# Antibody Fv edits against the copper chaperone CopZ

Target, CopZ: MAEATLQVEGMTCNHCKMSVEKALRGLEGITAVAVDLAAKTAHVTYDPAKVNLEAMKKAVAEAGYEVK

Starting Fv: VH: QVQLPESGPRLVKPSETLSLTCSVSGESVTNDKYLWTWIRQHPGKGLEWIGNILYGENPDYSPSLKTRLTISIDTSKNQFYLRLNSATAADTAVYYCARESPTPGDDPPFGIIIDVWGQGTTVTVSS VL: DIVMTQSPLSLPVTPGEPASISCRSSQSRLRGNRKIPVDWYLQKPGQSPQLLIYLTSNRFSGVPDRFSGSGSGTYFTLKISRVEAEDVGVYYCMQNTQFPPTFGQGTKVEIK

The predicted pose of the binder on its target:
Amino acid sequence: MAEATLQVEGMTCNHCKMSVEKALRGLEGITAVAVDLAAKTAHVTYDPAKVNLEAMKKAVAEAGYEVK
Amino acid sequence: QVQLPESGPRLVKPSETLSLTCSVSGESVTNDKYLWTWIRQHPGKGLEWIGNILYGENPDYSPSLKTRLTISIDTSKNQFYLRLNSATAADTAVYYCARESPTPGDDPPFGIIIDVWGQGTTVTVSS
Amino acid sequence: DIVMTQSPLSLPVTPGEPASISCRSSQSRLRGNRKIPVDWYLQKPGQSPQLLIYLTSNRFSGVPDRFSGSGSGTYFTLKISRVEAEDVGVYYCMQNTQFPPTFGQGTKVEIK
């Protein structure tokens, strides 16, 4: 299992947190997601054989937020 | 089956605090999958989102009400609350508690919907 | 705030005929050029609102297939293919993507 911390722009509320968490948890290979609104980060635990950072960035973008 | 009955005083004097309770049954207020939400409907007008709370996080408030508004959870009673300070006649409305939930399905796109509504309680602010 | 503007505000209907309600948002985009989807709610007389359509075009569980939603850019439509007497009430469009969430003014549908 690998870990990554994504810097996510545009998260300003709990609604934003919930949307980003749902988007990332929907990817096969994600085992844990923790969003920190104050830091504007999403911490992700994942199986690198099943999912990569590009897929995570795409999922967050589809939810309406931007990974830097 | 989730139910969200509202309760509290139906008449509030100007300048006093409007306080309402949502009693949640069929789901725990500690379930952080859901946003526990207040929405109001003014006489002869449409719906206005007031604010919500996610268990374990600070609440979010409508910018127009933020300075007067407190939303909180009591886990032991499985309830969440609305407090609106310094009430005026403009706060006269039907108040709904509600649940916001992620959209159904496992595939994008995703959103947040209001999937459960309380029955509504009328609060009148009058001298 | 995103302003949601409904038209018409009052819609008299004849049972068995189609009906259409429009909703326009004041913004079409989130960051990254994402569309802002619209949800539709119905408040029947004396009842709380209930969800009909989410993410512009998806029917919520238990909603009859005579209800459909569509939209592009800032313009969204709810259609009822054949109005029934139970469809009367006030219809609201809503965006729940950009904070704060906002509703349209409502469209009152009633039998002529």

The site is largely helical, spanning CopZ C13 to A23 and a neighbouring patch around E62. It combines polar N14 and H15, hydrophobic M18, and positively charged K17 and K22.

Antibody residues are marked HC (heavy chain) or LC (light chain), and unmarked residues belong to CopZ. Numbering is sequential along each chain and follows no antibody scheme. All structures and binding effects here are computed predictions, with no experimental measurement behind them.

## 1. HC E57S

With HC E57S, predicted binding weakens. In the parent sequence, this CDR-H2 glutamate lies against K17 and forms a salt bridge with it. Serine is shorter and uncharged, so losing that pairing is the likely cost, although the mutant cannot be placed reliably on the target.

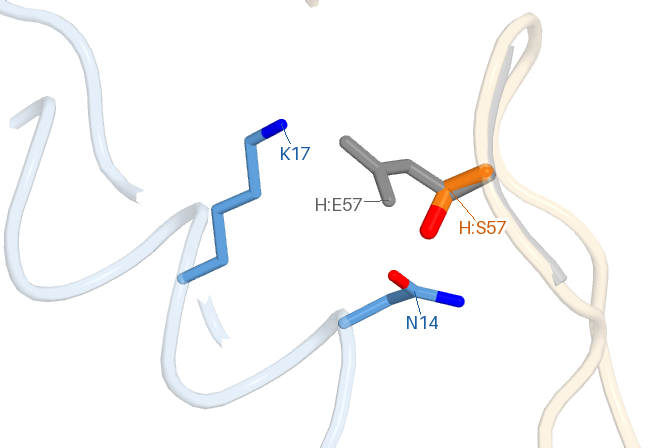
HC E57S overlaid on the parent's pose near N14 and K17, with the old side chain gray, the new one orange and target residues blue. Here and below, any dashes link polar atoms that lie close in one sampled model; a bond that most other predictions lack is treated as absent in the text.

## 2. HC P108A

HC P108A is predicted to favor binding and joins the parent sequence. The CDR-H3 proline only grazes E62, and alanine makes no consistent contact. Nearby, HC F110 trades A23 for M18 and S19, while HC P102 leaves K22. The benefit may be indirect, with the loop settling differently once the rigid proline is gone.

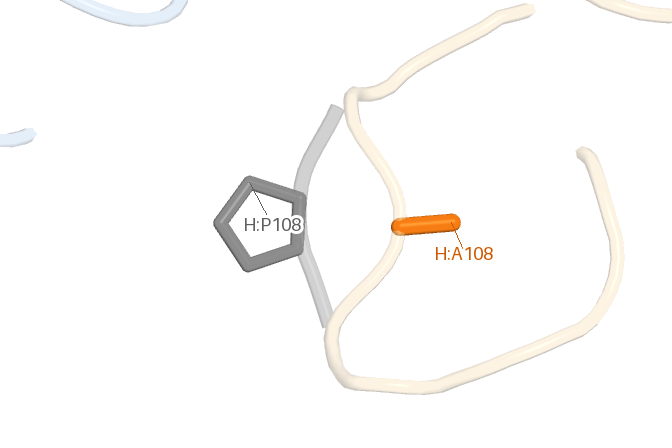
HC P108A, with the earlier binder overlaid on the new pose and no target residue near enough to draw.

## 3. HC P102R/F110L

HC P102R/F110L is expected to bind far worse than the parent sequence. In CDR-H3, HC P102 touches M18, and HC F110 covers M18, S19 and K22. The new arginine meets K22 instead, the leucine meets K22 and A23, and LC R31 loses Y65. Uncovering M18 and bringing two positive charges together could both hurt, but the edits are not tested separately.

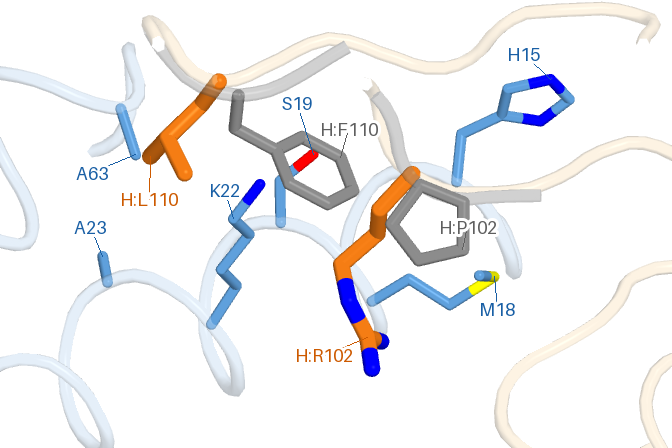
HC P102R/F110L with H15, M18, S19, K22, A23 and A63.

## 4. HC I112N

This mutant carries HC I112N; modelled binding drops. The CDR-H3 isoleucine rests against H15 and M18. Asparagine keeps H15 and hydrogen-bonds to it but gives up M18, while HC F110 shifts from M18 and K22 to A63. The added polar bond apparently fails to repay the lost hydrophobic packing.

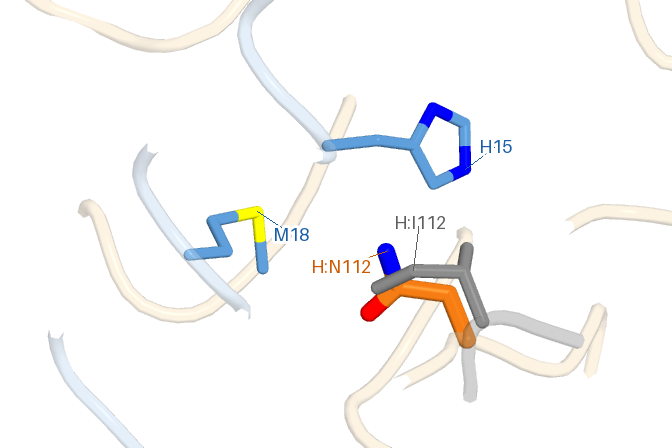
HC I112N beside H15 and M18.

## 5. HC D60S / LC F99L

With HC D60S / LC F99L, computed binding weakens. HC D60, in CDR-H2, sits against C13 and N14 and hydrogen-bonds to both the backbone and side chain of N14. Serine keeps the bonds but loses the packing. In CDR-L3, leucine hardly reaches C13, which LC F99 covers. Thinner contact around C13 may explain the result, despite a new contact between HC W49 and H15, though neither edit can be blamed alone.

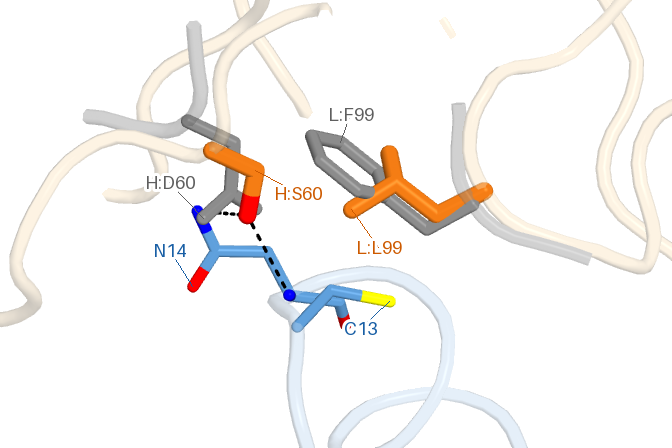
HC D60S / LC F99L beside C13 and N14.

## 6. HC D60P

HC D60P is unfavorable for predicted binding. Proline still touches C13 but makes neither hydrogen bond to N14, and the backbone bond from HC N58 to N14 also disappears. This suggests that contact with C13 cannot stand in for the polar network around N14.

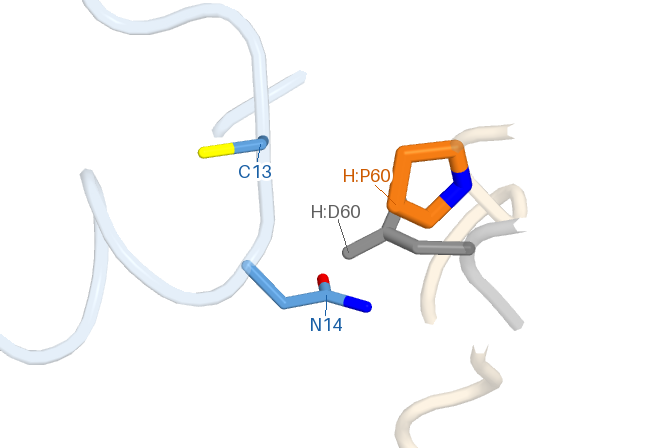
HC D60P beside C13 and N14.

## 7. HC E100D

HC E100D is expected to bind better than the parent sequence and is carried forward. Shortening this CDR-H3 acid removes its hydrogen bond to H15 and leaves only a glancing contact with M18. Elsewhere, HC N52 gains a hydrogen bond to N14, HC P102 returns to K22, and the HC A108 backbone bonds to K22. HC F110 leaves M18, S19 and K22. The gain plausibly comes from this wider rearrangement, since the aspartate itself touches so little.

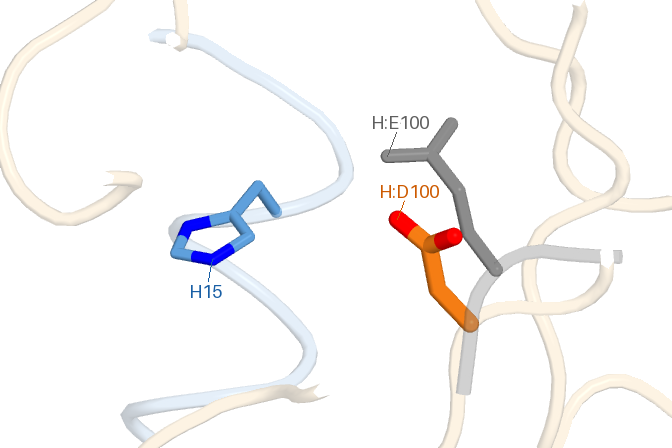
HC E100D beside H15.

## 8. HC G111P

The edit here is HC G111P; modelled binding drops sharply. This CDR-H3 glycine hydrogen-bonds to S19 through its backbone, whereas proline holds no stable contact. The HC A108 bond to K22 goes too, as do the contacts of HC F110 with E62 and HC I112 with S19. Proline lacks a backbone NH and restricts loop shape, either of which could spoil the fit against the helix.

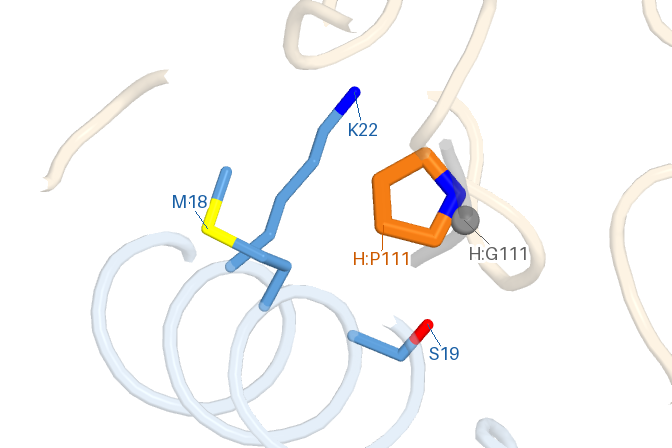
HC G111P with M18, S19 and K22.

## 9. HC D60A

With HC D60A, predicted binding weakens greatly. Alanine has no side-chain oxygen to reproduce the aspartate's bonds to N14, and less bulk to set against C13. That explanation rests on chemistry, because the mutant's modelled placement is too uncertain to read contacts from.

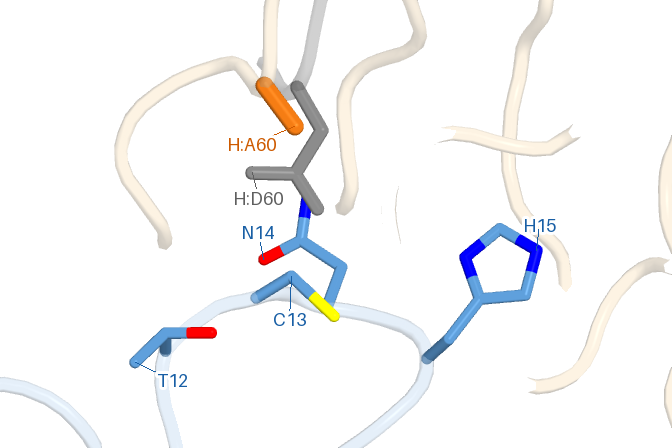
HC D60A with T12, C13, N14 and H15.

## 10. HC T103V

HC T103V is computed to be unfavorable for binding. Both residues bond to K22 through the backbone, but other CDR-H3 contacts are lost: the backbone bonds from HC A108 to K22 and HC G111 to S19, and the packing of HC I112 against S19. Valine replaces a hydroxyl with a methyl, so the hydroxyl may help maintain the loop's shape.

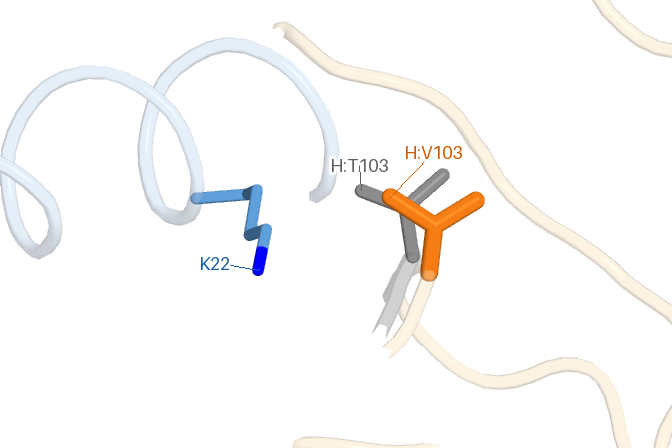
HC T103V beside K22.

## 11. HC K33R/I112V

HC K33R/I112V is predicted to bind better than the parent sequence, and both edits are kept. In CDR-H1, lysine only brushes M18, while arginine lies against R25 despite their like charges. At HC 112, the smaller valine retains H15, M18 and S19. LC R34 gains contact with G64, and HC A108 loses its bond to K22. These mixed changes offer no clear explanation, and neither edit can take sole credit.

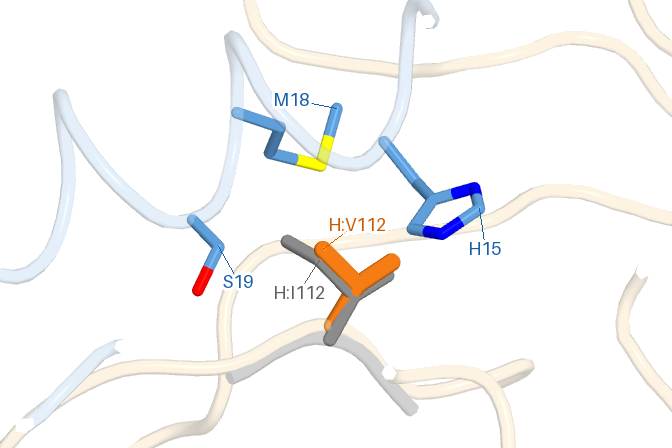
HC I112V with H15, M18 and S19.

## 12. HC R33S/V112G

This mutant carries HC R33S/V112G; binding falls steeply, per the model. Serine gives up R25 and scarcely reaches M18. Glycine replaces the valine's packing against H15, M18 and S19 with a backbone bond to H15. HC L35 and HC N52 lose contacts with N14, and HC L54 trades K17 for M18. Removing the hydrophobic side chain at HC 112 is a plausible cause, consistent with HC I112N, but HC R33S may contribute.

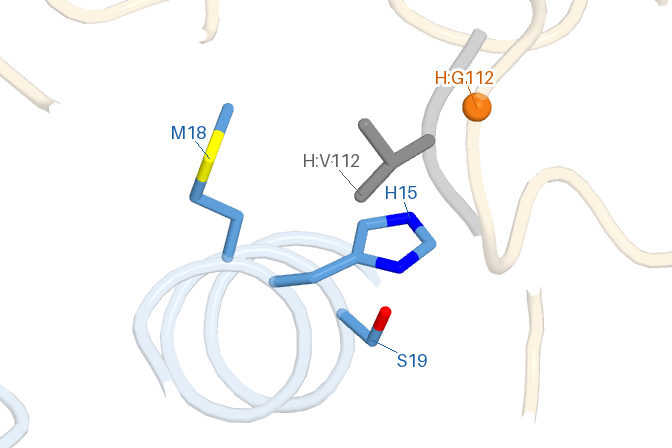
HC V112G with H15, M18 and S19.

## 13. HC L35G

With HC L35G, predicted binding improves, and the edit enters the parent sequence. The CDR-H1 leucine contacts N14, H15 and M18, while glycine merely skims M18. However, HC L54 now reaches M18 and HC D100 settles against H15 and M18, although HC P102 loses M18. Removing the leucine seems to make room for its neighbours to fit more closely.

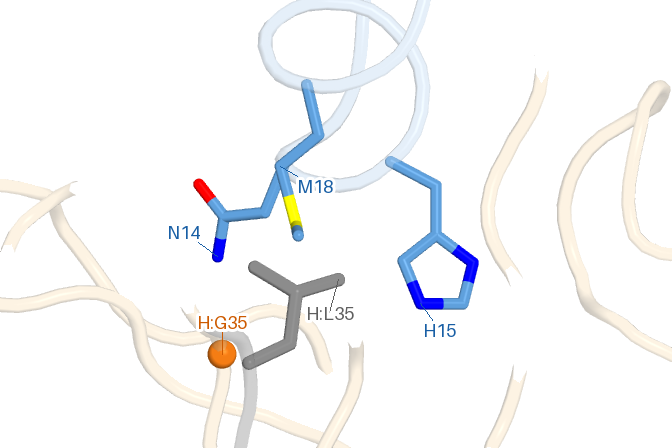
HC L35G with N14, H15 and M18.

## 14. HC L54I

HC L54I is about neutral for predicted binding, so the parent sequence keeps leucine. Both isomers contact N14, K17 and M18 from CDR-H2. The position appears to tolerate different branching when size and hydrophobicity are preserved.

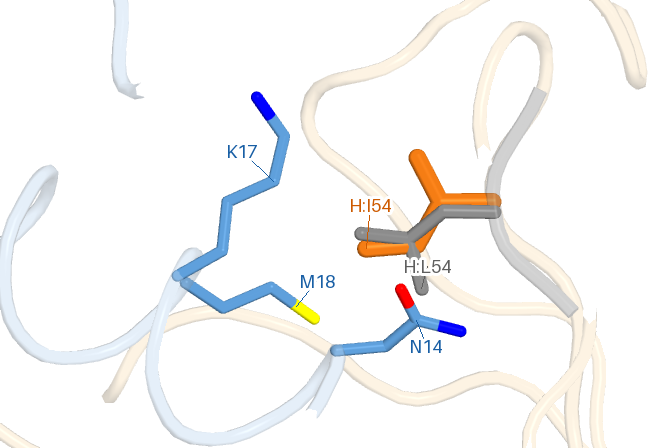
HC L54I with N14, K17 and M18.

## 15. HC D100S

HC D100S is expected to bind worse than the parent sequence. Aspartate now hydrogen-bonds to H15 and sits against both H15 and M18, whereas serine makes only faint contact with either. Serine is probably too short, and it also lacks the carboxylate that suits a histidine partner.

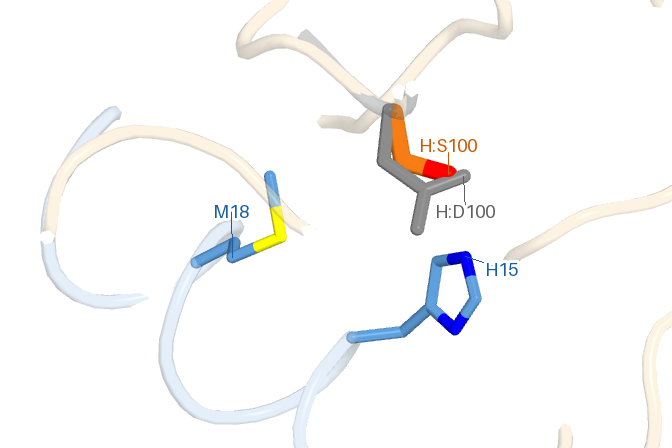
HC D100S beside H15 and M18.

## The resulting design

The best design is mutant 13, which carries HC K33R/L35G/E100D/P108A/I112V and an unchanged light chain. It is predicted to bind far better than the starting Fv, and its interface is modelled with confidence.

Final Fv: VH: QVQLPESGPRLVKPSETLSLTCSVSGESVTNDRYGWTWIRQHPGKGLEWIGNILYGENPDYSPSLKTRLTISIDTSKNQFYLRLNSATAADTAVYYCARDSPTPGDDAPFGVIIDVWGQGTTVTVSS VL: DIVMTQSPLSLPVTPGEPASISCRSSQSRLRGNRKIPVDWYLQKPGQSPQLLIYLTSNRFSGVPDRFSGSGSGTYFTLKISRVEAEDVGVYYCMQNTQFPPTFGQGTKVEIK

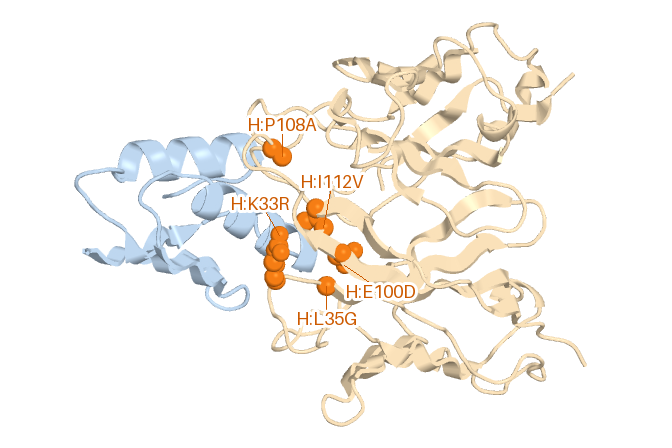
The whole final complex, with CopZ pale blue, the Fv pale orange and side chains that differ from the start as orange spheres.

## What CopZ wants from a binder

Around N14 and H15, the predictions favor polar partners: aspartate at HC 60 and HC 100, supported by HC N52 and the HC N58 backbone. Salt bridges from HC E57 to K17 and LC R31 to E66 flank the site, and aromatic LC F99 covers C13.

Around M18, they favor medium-sized hydrophobic residues, with leucine or isoleucine at HC 54 and valine or isoleucine at HC 112. Glycine at HC 35 appears to leave room for this packing. CDR-H3 holds S19 and K22 through the backbones of HC T103, HC G105 and HC G111, and it fares better with alanine than proline at HC 108.

The predictions disfavor removing the acids at HC 57, 60 or 100, and placing asparagine at HC 112, proline at HC 111 or valine at HC 103. The pairs HC P102R/F110L and HC R33S/V112G are also best avoided.